# Side-chain swaps in a nanobody against a nuclear transport factor 2 family protein

The target, a nuclear transport factor 2 family protein from an unclassified Hyphomicrobium, or possibly one domain of it: MQSPHDVVHALLHQWAADPAGAMKTKVAPDVVYTLNVSPDALPLGGETVGWDAVNEILLGIRKIFDYLVYKPRILSVDGNVVRARIELVLRHRPSGEVFTGQMRSVFTVRDGLVTRVDEYVDAPMVETFMRLVSGGEGESG

The starting nanobody: QVQLVESGGGLVQAEGSLRLSCLVSGDDAVFFLIGWYRQAPGKQREFVARIRANGNIDYADSVRGRFTISKDNSKKTLYLQMGSLQPEDTAVYYCRLENFGSYWGQGTQVTVSS

Predicted starting complex, target first:
Amino acid sequence: MQSPHDVVHALLHQWAADPAGAMKTKVAPDVVYTLNVSPDALPLGGETVGWDAVNEILLGIRKIFDYLVYKPRILSVDGNVVRARIELVLRHRPSGEVFTGQMRSVFTVRDGLVTRVDEYVDAPMVETFMRLVSGGEGESG
Amino acid sequence: QVQLVESGGGLVQAEGSLRLSCLVSGDDAVFFLIGWYRQAPGKQREFVARIRANGNIDYADSVRGRFTISKDNSKKTLYLQMGSLQPEDTAVYYCRLENFGSYWGQGTQVTVSS
């Protein structure tokens, strides 16, 4: 059975190249994923339960964003809890706008599978980016 | 380019039923937040129902229990099953998709007669 560190390390490093494969082998079917931002600020905000729902979101993200930079780094391991920071540069394909930022991610591992992911982003940066891609073109901010 | 096309509107008597469809097309058509809004003559457009990315469904209080929203991801189609229709449900019904941009359909007219 892989350690919590090894499970998360494998998940993070497989994610960019093969997100569906990483989800299938490293993530529990009843996983709980939370993006800690208001769903009013970002449609993906809040809690998503279950592998199928999380996978659908992740496949959707890959359809509309190019991952220009993806640099995960594990910061700590405390029992079954693994904390990571992920540097991101994402290009929104329809608009060409670029998001540059970081996520803090907290993984809970049980029986060799990730059962919970809590992700944190800078809400003001996300809100600014959403304005750029949601039709701020031609309008004064 | 994302396109949304509503269909299924029409004239129906009070207490009747109607099923609306919204066909979504385009390479960037991802169902992060998709729902129905409606606009009666002289009124502002109002929320009816939506399906969130996490699968949660919200209904406006005025339609809860009478309308059912659903989707078929394989057909890229959103549905609204409307039952127990009343004259105050008369409106143009719009499909809306939010996926890092807001897209609207052109609408379909629903008219409920007494």

The site combines a helical surface (target I57, G60, I61 and I64) with strand residues such as E47, F65 and H92, and loops around D40 and P94. At the start, binder F32 lies on the helix and binder F100 sits among neighbouring hydrophobic side chains. Numbering is sequential along each chain, without an antibody scheme. All structures and binding effects here are computed rather than measured. Each mutant is compared with the reference, the best design so far.

## 1. A53N

What happens when CDR2's A53, which rests on target I57, becomes asparagine?

Predicted affinity is about the same, and the start remains the reference. N53 still meets I57, suggesting room for a somewhat larger, polar side chain.

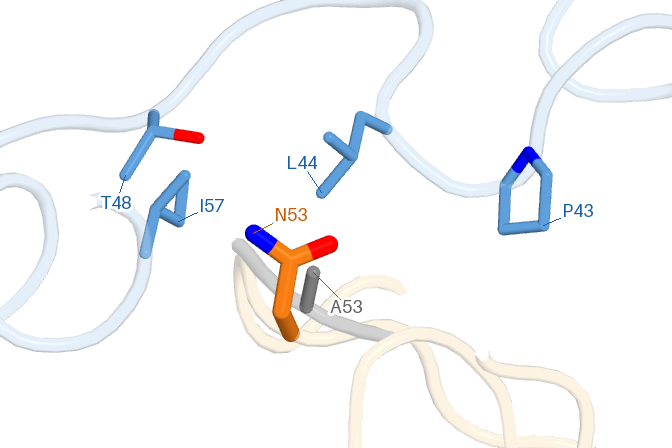
A53N, with the old side chain gray, the new one orange, and target P43, L44, T48 and I57 blue. Only one of the repeated predictions is pictured each time, with dashes for its possible hydrogen bonds; a bond that most other predictions lack is treated as absent in the text.

## 2. F31L

Binder F31, in CDR1, has no steady target contact. What does leucine do there?

It raises predicted affinity, making this mutant the reference. L31 has no steady contact either, but target I64 now meets binder V30 and N99 instead of D28. The swap may act indirectly, by resettling the loop.

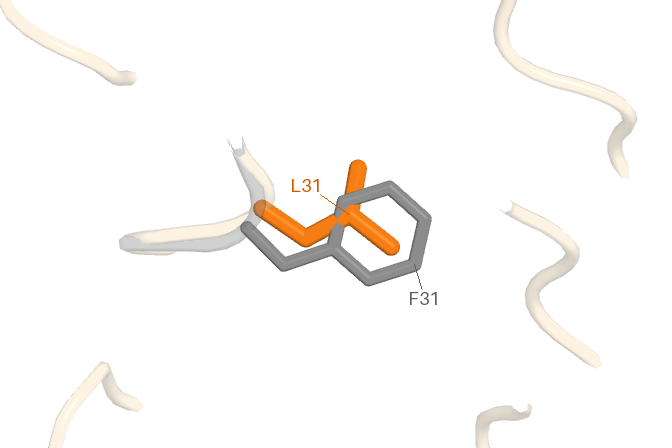
F31L, with no target residue near enough to draw.

## 3. D28L, R52S and F100E

Binder D28 touches target P94, R52 forms a salt bridge with D40, and F100 nestles against L42, L44, I61, I64, F65 and M130. What if all three change?

Predicted affinity is far lower, and the mutant cannot be placed reliably on the target. A glutamate charge in a hydrophobic pocket is a likely cause, though that swap is not tested alone.

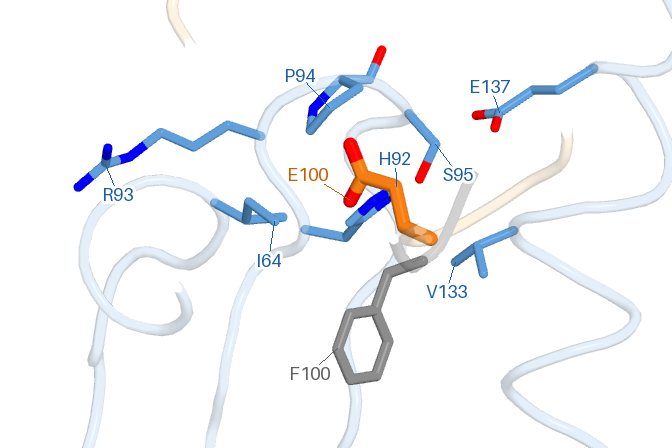
F100E laid onto the reference pose, near target I64, H92, V133 and E137.

## 4. V30Y

How does tyrosine fare in place of binder V30, which lies against target G60, K63 and I64?

Predicted affinity is lower. Y30 keeps G60 and K63 but trades I64 for L59. Compact valine probably fits this stretch of helix better than a long ring.

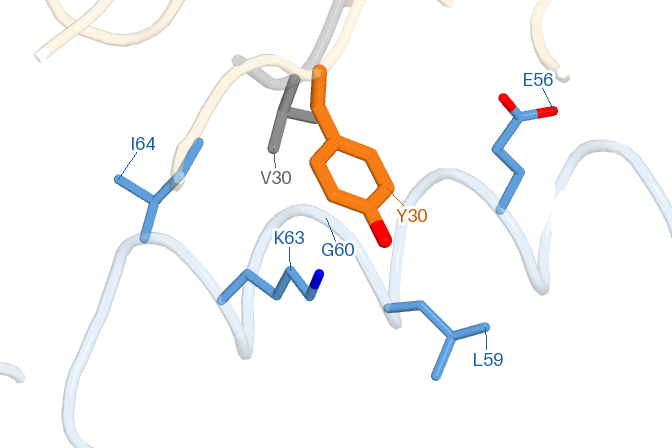
V30Y beside target L59, G60, K63 and I64.

## 5. F100W

Besides filling its hydrophobic pocket, CDR3's F100 makes a backbone hydrogen bond to target H92. What does tryptophan change?

Predicted affinity falls steeply, and no dependable binding pose emerges. Since tryptophan is also aromatic and largely nonpolar, its bulk is the likely problem.

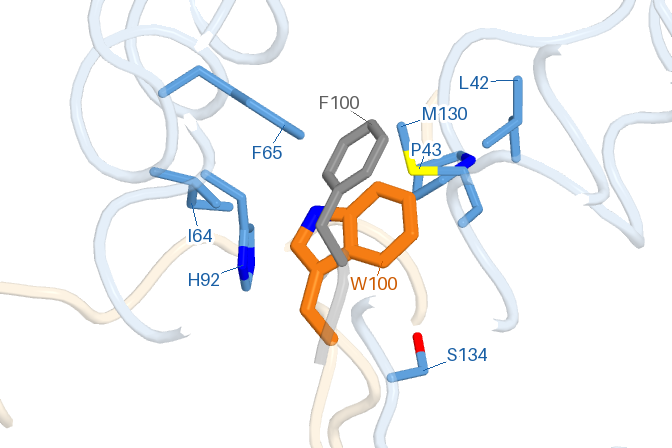
F100W amid target L42, I64, F65, H92 and M130.

## 6. N54R

CDR2's N54 touches target T48 and hydrogen-bonds to the backbone of E47. What follows from an arginine here?

Predicted affinity is much lower. R54 bonds to the backbones of both G45 and E47, but binder D28 loses target P94 and F100 loses I61. Accommodating the long side chain may disturb packing elsewhere.

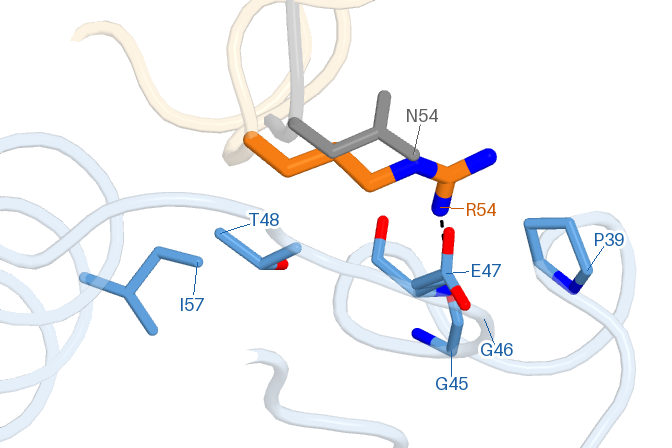
N54R near target G45, E47 and T48.

## 7. D28L

What if CDR1's D28, resting on target P94, becomes leucine with no other swap?

Predicted affinity is higher, and D28L joins F31L in the reference. L28 touches the same proline, whose nonpolar ring presumably suits leucine better than a charged aspartate.

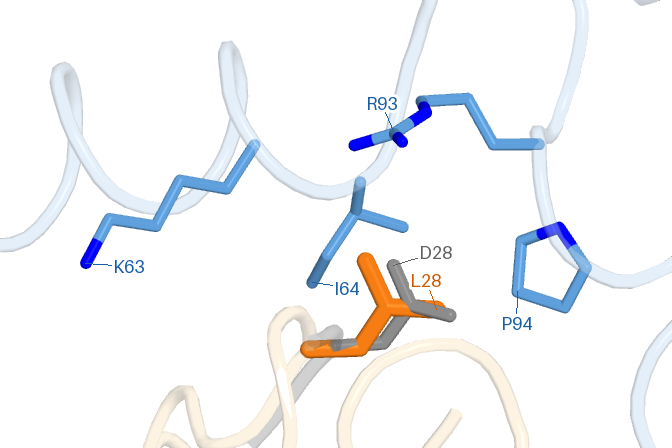
D28L beside target K63, I64, R93 and P94.

## 8. Y103V

CDR3's Y103 grazes target P94. How does valine compare?

It gives far lower predicted affinity. V103 has no steady target contact, but losing so faint a touch does not explain so large a drop.

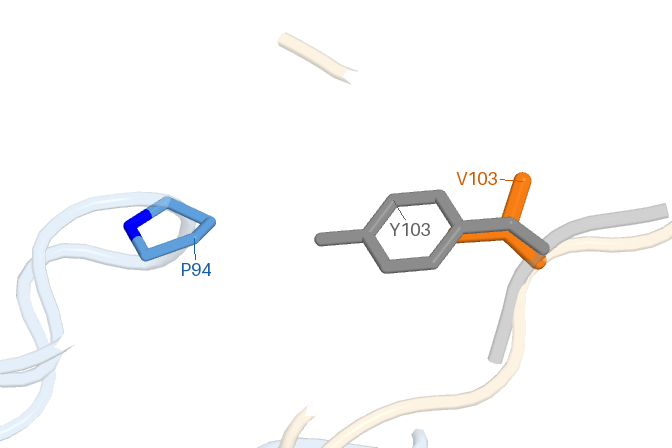
Y103V near target P94.

## 9. L28Y, R52H and Y103H

Binder L28 rests on target P94, Y103 brushes it, and R52 pairs with target D40. What comes of swapping them together?

Predicted affinity is higher, and all three enter the reference. Y28 spans target I64, R93 and P94, H52 lies against P39 and hydrogen-bonds to D40, and H103 makes no lasting contact. Binder F32 and A53 gain target P43 and L33 gains D40, while F32 and F100 lose L44. Broader packing may be the benefit, but no single swap can be credited.

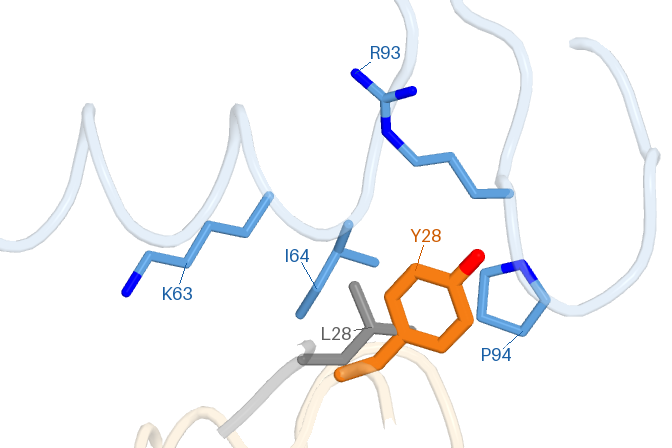
L28Y with target K63, I64, R93 and P94.

## 10. Y28N

With binder Y28 spanning target I64, R93 and P94, what does asparagine do in its place?

Predicted affinity drops sharply. N28 retains only I64, probably being too short and polar to cover the adjoining loop.

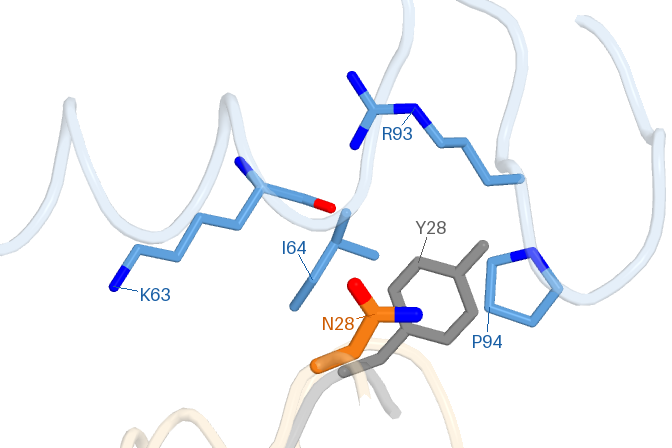
Y28N near target K63, I64, R93 and P94.

## 11. F32Y

CDR1's F32 sits against target P43, I57, G60, I61 and I64. What is the effect of adding a hydroxyl to its ring?

Predicted affinity is far lower, and the nanobody's placement becomes uncertain. This nonpolar patch likely offers the hydroxyl neither room nor a hydrogen-bond partner.

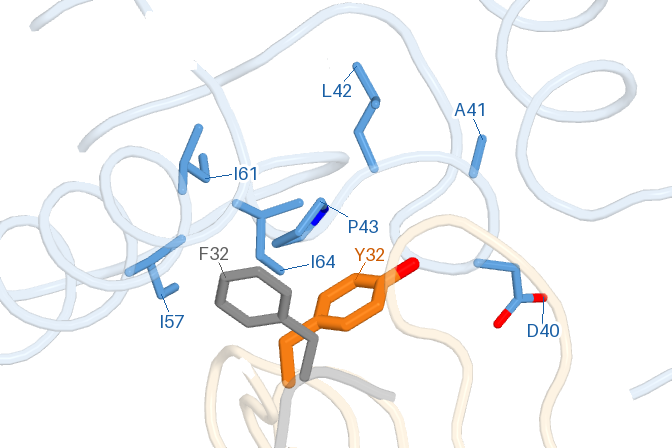
F32Y overlaid on the reference pose, among target P43, I57, I61 and I64.

## 12. H52L

CDR2's H52 touches target P39 and hydrogen-bonds to D40. How does leucine do?

The mutant has lower predicted affinity. L52 keeps P39 but cannot make the hydrogen bond. Binder R50 now forms a salt bridge with D40, and CDR1's packing rearranges, with Y28 losing target I64. D40 seems to favor a polar partner at position 52.

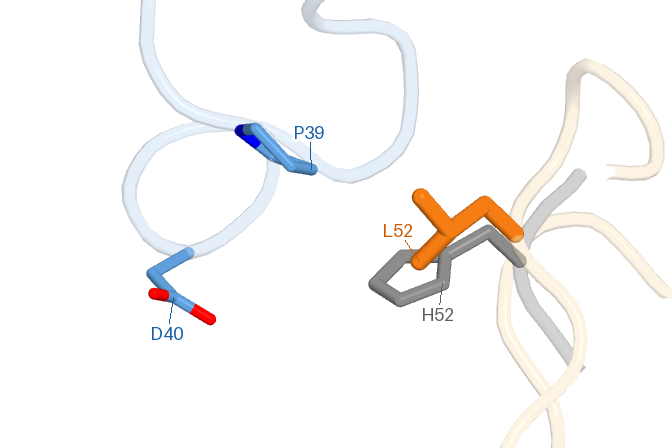
H52L beside target P39 and D40.

## 13. Y28W

What if binder Y28, on target I64, R93 and P94, takes a larger ring?

Predicted affinity is much lower, with no trustworthy pose. Tryptophan may be too wide for a spot that accepts leucine and tyrosine.

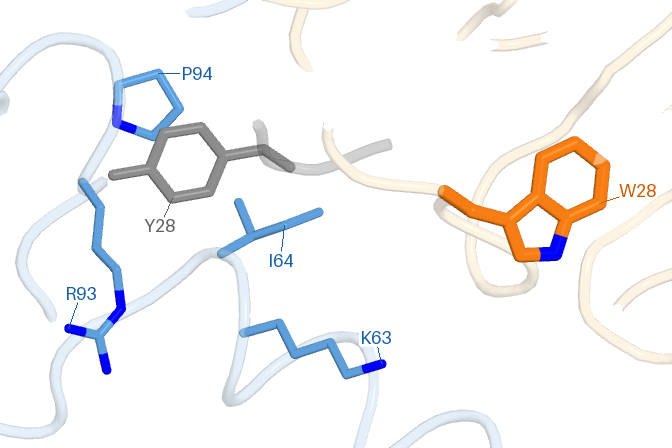
Y28W laid onto the reference pose, near target K63, I64, R93 and P94.

## 14. H52R, N56G and E98D

Binder H52 engages target P39 and D40, N56 has no stable contact, and E98 lies near the like-charged target E137. How do these swaps fare together?

Predicted affinity comes out lower. R52 makes a salt bridge with D40 but leaves P39, and binder L33 loses D40. G56 makes no steady contact, and D98 skims target P43. Lost packing may outweigh the better charge pairing, though the swaps' effects cannot be separated.

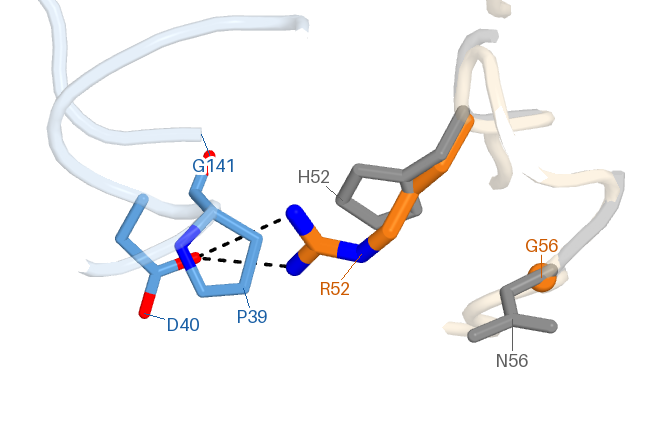
H52R and N56G with target P39, D40 and G141.

## 15. H52R, E98D and G101P

What if the same swaps at binder H52 and E98 come with a proline at G101, which lightly touches target V133 and S134?

Predicted affinity is far lower, and the pose shifts. R52 contacts target P39 and D40, D98 hydrogen-bonds to S134, and P101 meets P94, while binder Y28 loses I64, R93 and P94. Proline may reshape CDR3 and displace Y28, although it is not tested alone.

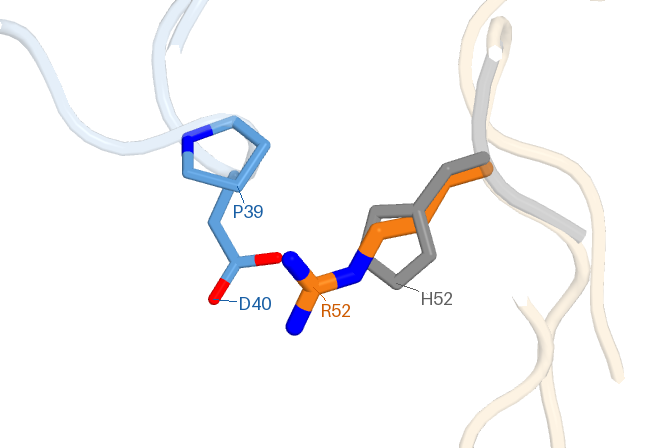
H52R beside target P39 and D40.

## 16. S102T

CDR3's S102 just reaches target S134. What does threonine's extra methyl group do?

Predicted affinity is essentially unchanged, and the reference stands. T102 makes a backbone-to-backbone hydrogen bond with S134, which apparently adds little.

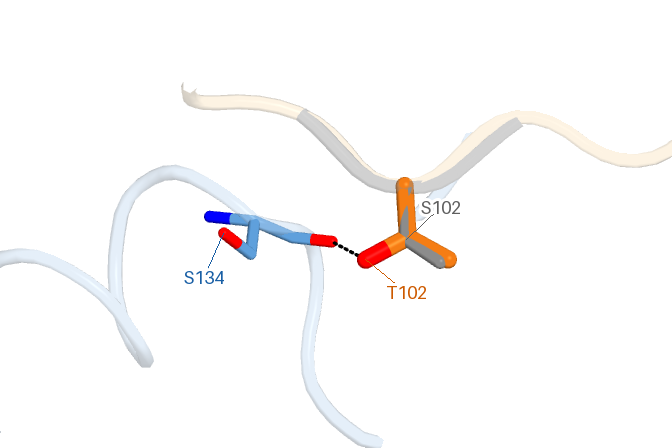
S102T near target S134.

## What does this target want from a binder?

The best design is mutant 9, with far higher predicted affinity than the start. It carries D28Y, F31L, R52H and Y103H: QVQLVESGGGLVQAEGSLRLSCLVSGDYAVLFLIGWYRQAPGKQREFVARIHANGNIDYADSVRGRFTISKDNSKKTLYLQMGSLQPEDTAVYYCRLENFGSHWGQGTQVTVSS

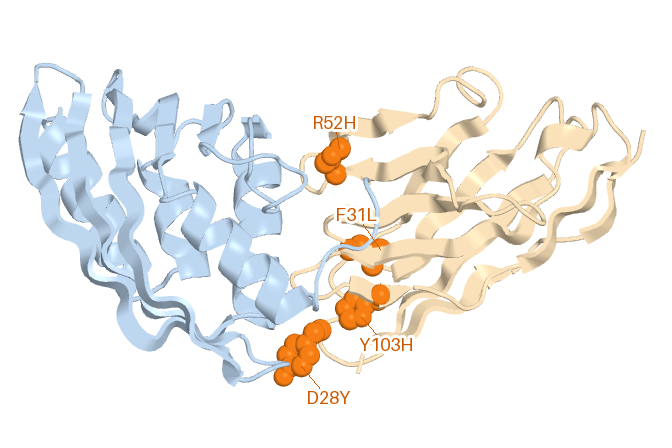
The final complex, with the target pale blue, the binder pale orange and the side chains changed from the start as orange spheres.

The predictions favor a closely fitted hydrophobic center: binder F32 on the target's I57–I64 stretch, and F100 against L42, P43, I64, F65 and M130. Around it, they favor tyrosine at binder position 28 to cover target R93 and P94, compact valine at 30, histidine at 52 to combine packing with a hydrogen bond to target D40, and asparagine at 54 for the backbone of target E47.

Positions with little direct contact matter too: leucine is preferred to phenylalanine at 31, and valine is disfavored at 103. The predictions argue against a hydroxyl at 32, tryptophan at 28 or 100, short polar residues at 28, long side chains at 30 or 54, and probably a charge at 100. In these mutants, an added hydrogen bond or salt bridge does not appear to repay disturbed packing.